# Fitting a minibinder to Nuclear receptor 2C2-associated protein

The surface this binder covers is made mostly of loops. Three phenylalanines and a pair of glycines lie among polar and charged side chains, and a strand contributes one tyrosine. It belongs to Nuclear receptor 2C2-associated protein from Agaricomycetes, and the sequence here may be just one domain.

Target sequence: MAMDRSVVSSSTRIRVSSTLDKSVSKKHLFDSSPETCWTSAQGLPQFIHLIFDDPVAPSSLSLTFQGGFVGIRCAIYTLSTHASQLQLLTHVFPEDVNRRQSFPLDVPSSGITQFKVVFEESSDFFGRITVYDMRLDTSLPEPVL

The binder is a helical protein of 76 residues that meets this surface mainly through its third helix.

Starting design: MSERERLKAAFIALAERIERILDEGGDLEEADALIEVLVAALARLADRPIRAPEGMDRFHAKNYVRLVKLSIPRLQ

Folding the sequences together gives this model.
């Protein structure tokens, strides 16, 4: 199987820590448009928080930032299906570049119901984060119909 | 108007010039050179080391300049 599938759906609730203005809102995180983005207000930390109706098991996180506004130190939190509070899964350290960057995730196959990326540091002096696109993908085989 | 406020106004004018160059299909090498000047000015105004990203295409360079321009009202 060669195809990644997004675990983010129309039922996924998306919360962000802040938004600089209406033109750069959270709706742009998952719209697959390379020219639309979310931009936080200034200050750290900033976050993107996803809440799933049903458990999901992503195997990778992909982020496309604007160079100069990159979350260069990210803490990844998850809420496992059987847990009562978010737990730190790992840290990732994106490069300060415009190209898409992907990070493997070691999420249990029983799944998670929440995913939160906390941007602890930014390449922007004012602590802003600009994300053109975010994906959470599973590499599990597509179901046979 | 104070010297610092004059520098901020000059910064915004430069950022808008770069945006126009990029919008109007102007020379990307010229825009890149002006972005380096803009970032040096930002670093001075913020009193911190700031470097421009390398290798931006026209779209990303324009968005970078727009976002950097939004910083200026917030500088002390």
């Amino acid at each position: 199987m060669a195809m990644d599938r997004s675990v983010v759906s129309s039922s996924t609730r998306i919360r962000v820590s802040s938004t600089l203005d209406k033109s750069v809102s959270k709706k742009h995180l998952f719209d697959s448009s390379p020219e639309t983005c979310w931009t936080s207000a200034q200050g750290l930390p900033q976050f993107i928080h996803l809440i799933f109706d049903d458990p999901v098991a992503p195997s990778s996180l992909s982020l496309t930032f604007q160079g100069g506004f990159v979350g260069i130190r990210c803490a990844i939190y998850t809420l496992s299906t059987h847990a009562s509070q978010l737990q730190l899964l790992t840290h990732v350290f994106p490069e300060d570049v415009n190209r898409r960057q992907s990070f493997p995730l070691d999420v249990p196959s029983s799944g998670i119901t929440q995913f939160k990326v906390v941007f602890e540091e930014s390449s922007d002096f004012f602590g802003r984060i600009t994300v053109y696109d975010m994906r959470l993908d599973t590499s599990l085989p597509e179901p046979v119909l | 108007m104070s010297e610092r406020e004059r520098l901020k106004a000059a910064f915004i004018a430069l950022a808008e010039r770069i945006e126009r160059i990029l919008d109007e299909g102007g020379d990307l090498e010229e825009a890149d050179a002006l972005i380096e000047v803009l970032v040096a000015a930002l670093a001075r105004l913020a009193d911190r080391p700031i470097r421009a990203p390398e290798g931006m295409d026209r779209f990303h360079a324009k968005n970078y300049v727009r976002l950097v321009k939004l910083s200026i009202p917030r500088l002390q």

All structures here are computed rather than measured, as is every verdict on whether an edit helps, harms or maintains binding. Each trial edits the baseline, the best design so far, and its edits are carried forward only if they improve on it.

## 1. What happens with Arg66 to Met and Leu70 to Arg?

The pair is predicted to be neutral. Both sit on the third helix. Arg70 keeps leucine's contact with the target's Leu20 and adds a salt bridge to neighbouring Asp21, while Met66 gives up a faint touch on the target's Ser23 and Val24. The new charge pairing brings no net gain.

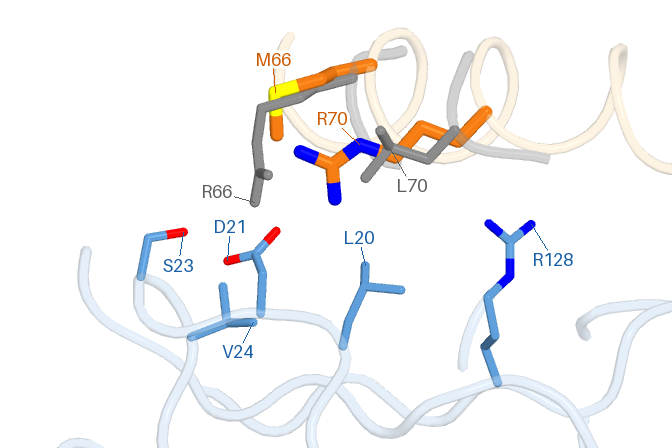
Leu70 to Arg and Arg66 to Met, with old side chains in gray, new ones in orange, and target residues including Leu20, Asp21 and Val24 in blue. Each close-up shows one of several predicted models, with close polar atoms joined by dashes; only those that persist from model to model count as bonds in the text.

## 2. How do Leu42 to Met and Phe59 to Tyr fare?

They are predicted to be tolerated. On the third helix, Tyr59 lies against the target's Glu35 and Tyr132 as phenylalanine does, and adds a hydrogen bond to the Glu35 backbone. On the second, Met42 loses a marginal contact with the target's Phe126. The binder's His60 also releases the target's Gln66, perhaps offsetting the new bond.

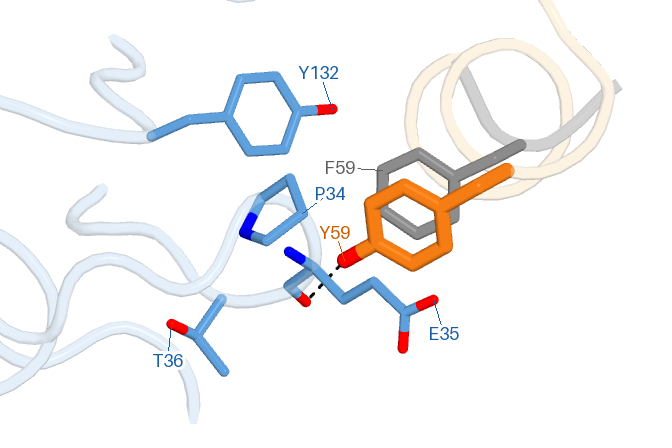
Phe59 to Tyr beside the target's Glu35 and Tyr132.

## 3. What follows from His60 to Asp and Leu70 to Ala?

This design is expected to be a much weaker binder. In the baseline, His60 on the third helix rests against the target's Gln66, Asn98 and Tyr132, and Leu70 covers the target's Leu20. The edited binder cannot be placed reliably. An unpaired negative charge or lost nonpolar contact could be responsible.

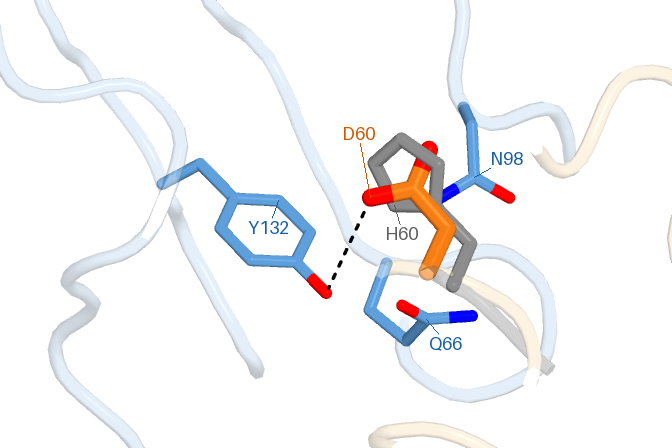
His60 to Asp with the target's Gln66, Asn98 and Tyr132.

## 4. What does Leu70 to Asn do?

The modelled interface improves, and Asn70 enters the baseline. The polar side chain only grazes the target's Leu20 and Arg128, where leucine leans on Leu20. Elsewhere, the binder's Arg74 settles against the target's Phe126 and nears its Arg128, while His60 loses the target's Gln66. These mixed shifts do not clearly explain the gain.

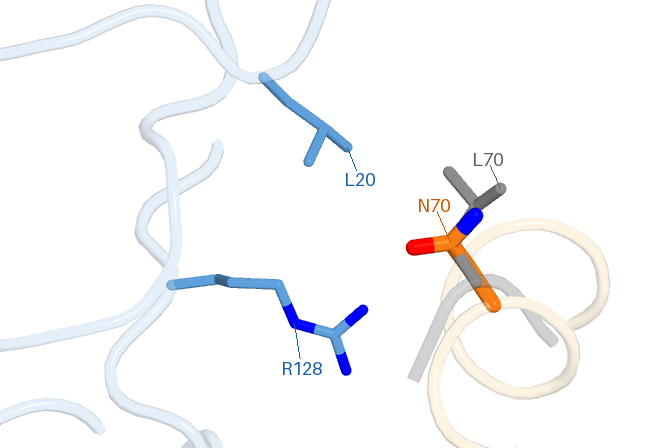
Leu70 to Asn near the target's Leu20 and Arg128.

## 5. What about His60 to Gln with Ser71 to Gly?

The result is a better predicted binder, and both edits are kept. Gln60 preserves histidine's contacts with the target's Asn98 and Tyr132. Further along the helix, Gly71 gives up serine's hydrogen bond to the target's Arg128 and most of its contact with Phe126, while the binder's Tyr64 gains the target's Gln66. Removing a side chain may let the helix settle differently, though neither edit can be credited alone.

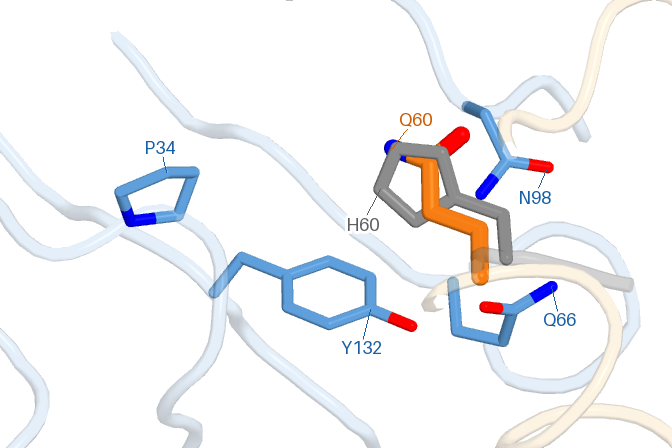
His60 to Gln among the target's Gln66, Asn98 and Tyr132.

## 6. How do Phe59 to Lys and Arg74 to Met compare with the baseline?

The modelled interface holds steady. Lys59 keeps the target's Glu35 but loses its Tyr132. At the helix's far end, Met74 trades a hydrogen bond to the target's Gln42 for packing against Gln42, Phe126 and Arg128. It also removes a positive charge beside that arginine, which may balance the losses.

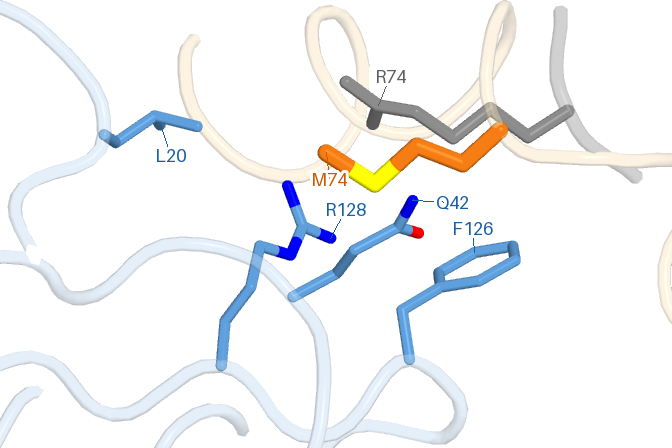
Arg74 to Met beside the target's Gln42, Phe126 and Arg128.

## 7. What comes of Phe59 to Tyr and Val68 to Phe?

Together they make a poorer predicted binder. Tyr59 again bonds to the backbone of the target's Glu35. In the middle of the third helix, Val68 fits against the target's Phe69, whereas the larger Phe68 hardly meets it. Since Tyr59 is tolerated in trial 2, a poorly fitting ring at 68 is the likelier cause.

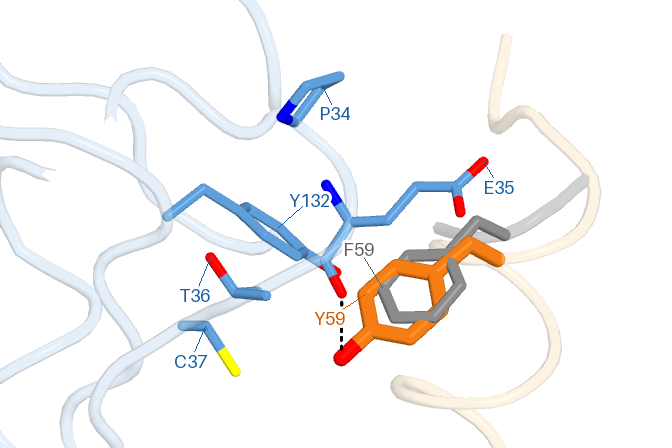
Phe59 to Tyr with the target's Glu35, Cys37 and Tyr132.

## 8. Where do Asn63 to Ile and Asn70 to Phe lead?

Their combined effect is predicted to be neutral. On the third helix, Ile63 replaces a hydrogen bond to the target's Tyr132 with packing against that ring and Cys37. Phe70 covers the target's Leu20 but loses the hydrogen bond that Asn70 now makes to the target's Arg128. Nonpolar contact, along with new polar contacts elsewhere, seems to compensate.

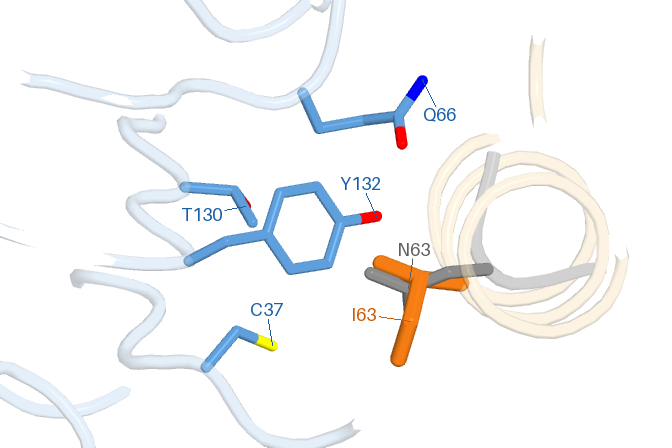
Asn63 to Ile near the target's Cys37 and Tyr132.

## 9. What is the effect of Asn70 to Lys?

Lysine is predicted to be tolerated, with no gain. It exchanges the hydrogen bond to the target's Arg128 for contact with its Leu20 and a salt bridge to its Asp21. As in trial 1, that bridge seems worth little, possibly because water competes for both charges.

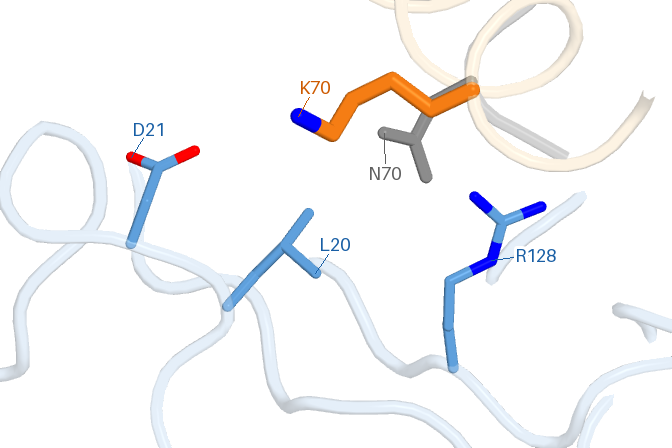
Asn70 to Lys with the target's Leu20, Asp21 and Arg128.

## 10. How does the design respond to Gln60 to Asn and Arg74 to Met?

It is expected to bind about as well as the baseline. The shorter Asn60 still reaches the target's Asn98 and hydrogen-bonds to its Tyr132. Met74 again swaps the bond to the target's Gln42 for packing, suggesting that a long side chain can serve here without a charge.

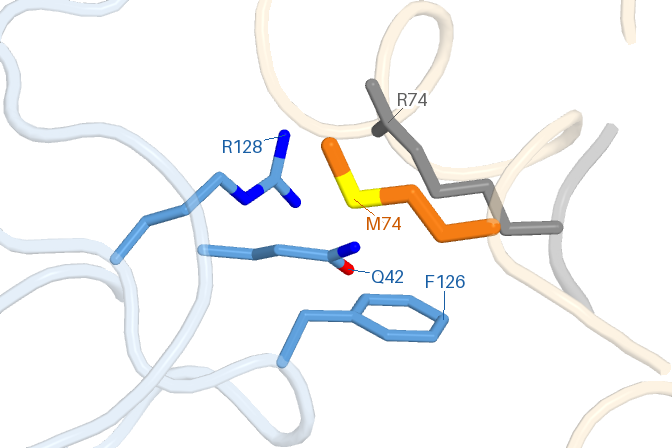
Arg74 to Met among the target's Gln42, Phe126 and Arg128.

## 11. What happens with Leu45 to Tyr and Asp57 to Thr?

These edits are predicted to be beneficial, and both join the baseline. Position 45 lies on the second helix and 57 in the loop before the third. Neither makes lasting contact with the target before or after, so the contacts offer no explanation. An effect on the binder's own shape is possible.

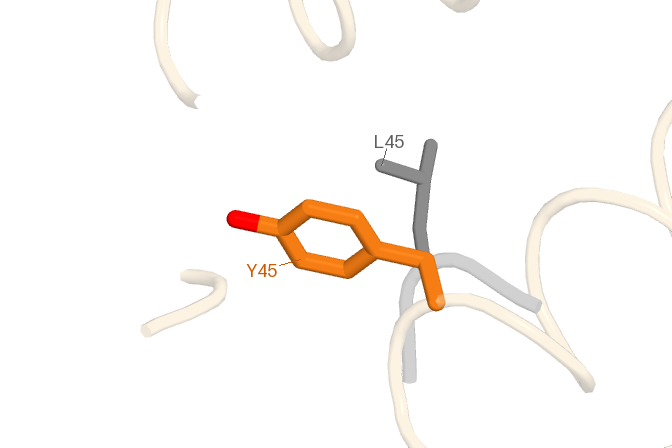
Leu45 to Tyr, with no target residue close enough to draw.

## 12. What do Phe59 to Ala and Asn70 to Glu bring?

The modelled interface is about as good as before. Ala59 retains contact with the target's Glu35 but cannot reach its Tyr132. Glu70 loses the hydrogen bond to the target's Arg128 and only brushes it, despite their opposite charges. Neither original side chain appears essential.

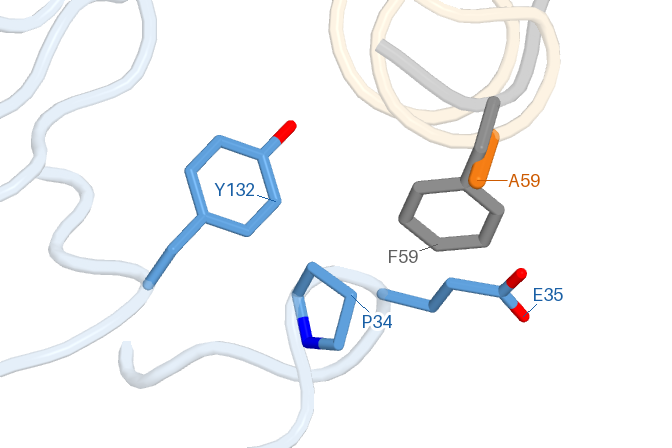
Phe59 to Ala beside the target's Pro34, Glu35 and Tyr132.

## 13. How does Arg66 to Gly fare?

The edit is predicted to be neutral. Arg66 only skims the target's Asp21 and Val24, and glycine has no regular partner. There is apparently little to lose at this edge of the interface.

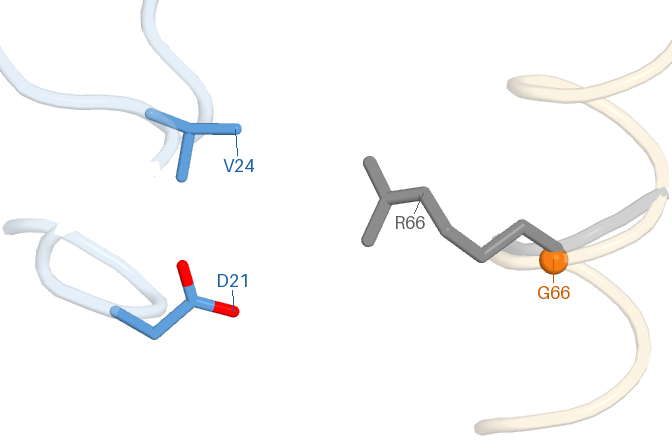
Arg66 to Gly near the target's Asp21 and Val24.

## 14. What follows from Tyr64 to Met and Val68 to Arg?

The modelled interface deteriorates sharply. From the third helix, Tyr64 spans the target's Gln66, Gly67 and Phe69, while Met64 keeps only Gln66. Arg68 still meets the target's Phe69 and forms a salt bridge with its Asp124, but sits near its positively charged Arg128. Losing a flat ring over the glycine-rich loop and adding repulsion may both contribute.

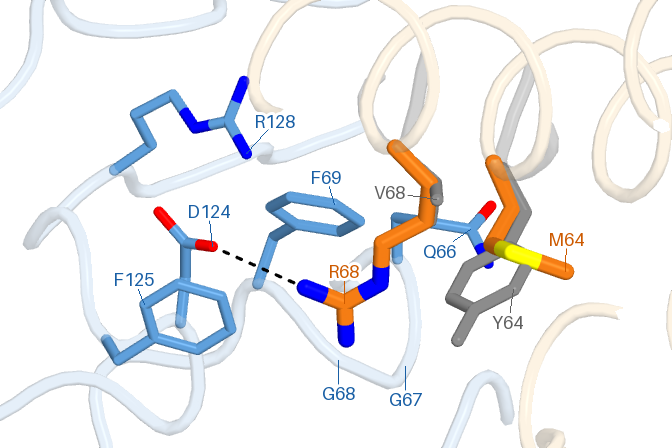
Tyr64 to Met and Val68 to Arg with the target's Gln66, Gly67, Phe69, Asp124 and Arg128.

## 15. What about Pro53 to Asn with Arg66 to Lys?

This pair is predicted to be strongly deleterious. Pro53, in a binder loop, rests on the target's Gly67. Asn53 keeps that contact and adds a hydrogen bond to the glycine's backbone, while Lys66 remains peripheral. The binder's Tyr64, however, loses the same glycine. Because position 66 accepts methionine and glycine, the loss of proline's rigidity is the more plausible cause.

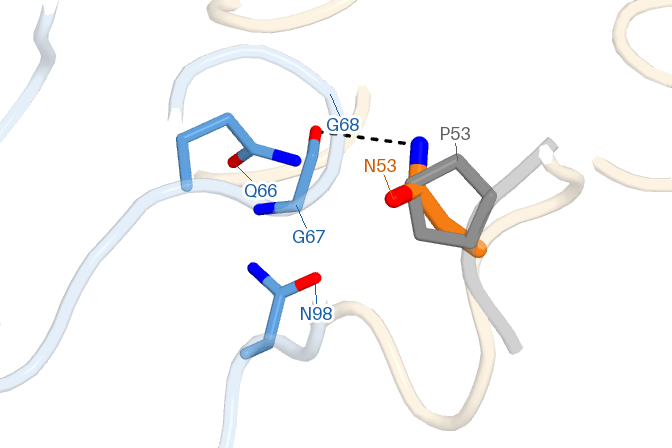
Pro53 to Asn beside the target's Gln66, Gly67 and Gly68.

## 16. Where do Phe59 to Ala and Asn70 to Ile lead?

They give a comparable predicted binder. Ala59 again keeps only the target's Glu35, and Ile70 replaces the hydrogen bond to the target's Arg128 with glancing contacts. New bonds from the binder's Asn63 and Arg66 to the target's Glu35 and Asp21, respectively, may offset this and some lost packing at binder positions 64 and 68.

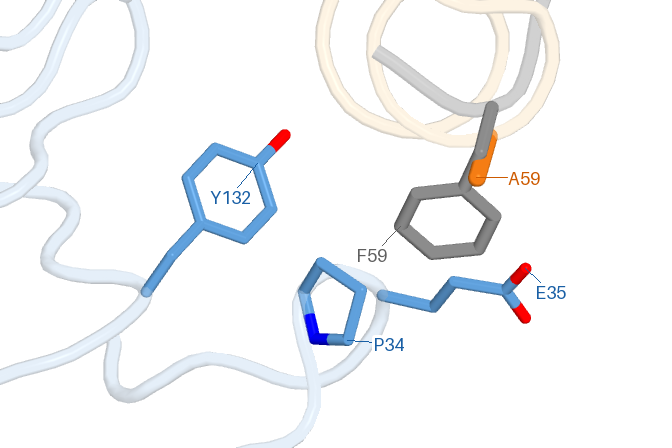
Phe59 to Ala with the target's Pro34, Glu35 and Tyr132.

## 17. What comes of Tyr64 to Asp and Leu75 to Gly?

The combination is predicted to be severely damaging. In the baseline, Tyr64 covers the target's Gln66, Gly67 and Phe69, and Leu75, just past the third helix, meets the target's Phe126. No dependable bound arrangement emerges after the edits. Stripping nonpolar surface from two places is a likely reason, but their shares are unknown.

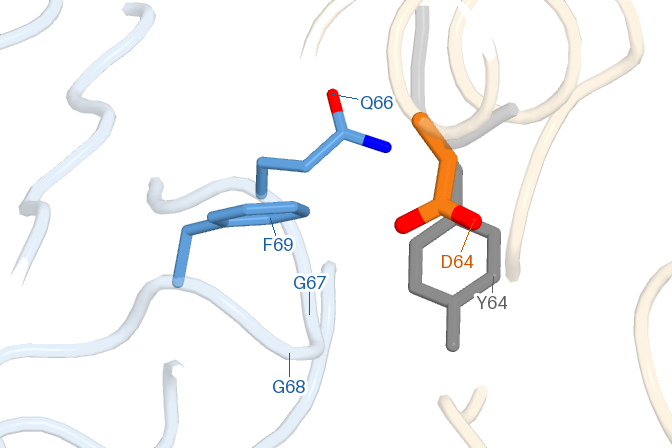
Tyr64 to Asp near the target's Gln66, Gly67, Gly68 and Phe69.

## 18. How do Gln60 to Phe and Gly71 to Tyr fare?

They yield a far poorer predicted binder. Phe60 keeps the target's Asn98 and Tyr132 and makes a backbone hydrogen bond to its Gln66. Tyr71 presses against the target's Phe126 and Arg128, which glycine scarcely reaches. Yet the binder's Tyr64 loses the target's Gln66, reversing a gain from trial 5. The added bulk may keep the helix from seating well.

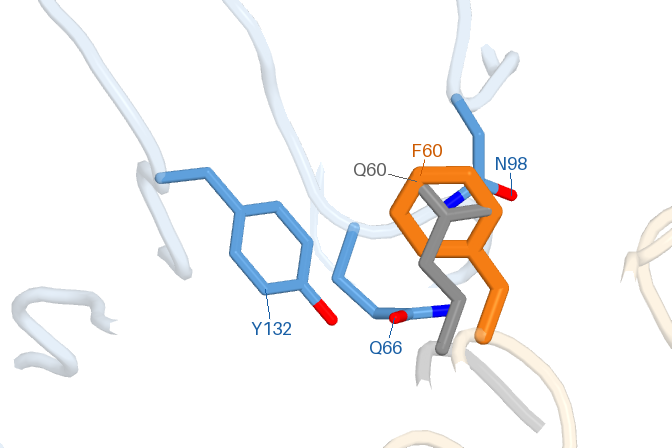
Gln60 to Phe among the target's Gln66, Asn98 and Tyr132.

## What this target wants from a binder

The best design is the baseline from trial 11, which is expected to be a much stronger binder than the start. It carries Leu45 to Tyr, Asp57 to Thr, His60 to Gln, Leu70 to Asn and Ser71 to Gly.

Final design: MSERERLKAAFIALAERIERILDEGGDLEEADALIEVLVAALARYADRPIRAPEGMTRFQAKNYVRLVKNGIPRLQ

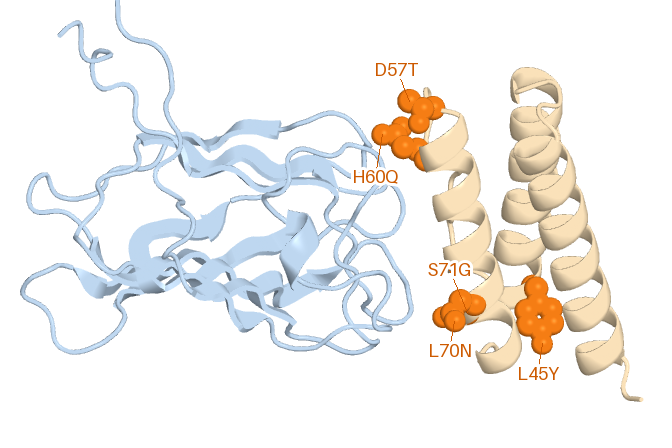
The final complex, with the target in pale blue, the binder in pale orange and side chains that differ from the start as orange spheres.

The predictions favor snug nonpolar cover for the target's glycine-rich loop and phenylalanines. The binder's Pro53 and Tyr64 lie on the target's Gly67, and its Tyr64, Leu67 and Val68 gather around the target's Phe69. Its Arg48 and Leu75 cover the target's Phe125 and Phe126. Paired edits suggest keeping proline at 53, an aromatic ring at 64 and a compact nonpolar residue at 68. The case for Arg48 and Leu67 rests on contacts alone.

Around that core, the predictions favor an amide at binder position 60 together with glycine at 71, and Tyr45 with Thr57 away from the interface. Asparagine beats leucine at 70, though several other residues do about as well as asparagine. Positions 59, 63, 66 and 74 also accept different chemistry.

The models argue against large rings at both 60 and 71, against Asp60 combined with Ala70, and against shrinking Tyr64 and Leu75 together. An extra salt bridge or hydrogen bond is no reliable route to better predicted binding here, and preserving the fit of the core appears to matter more.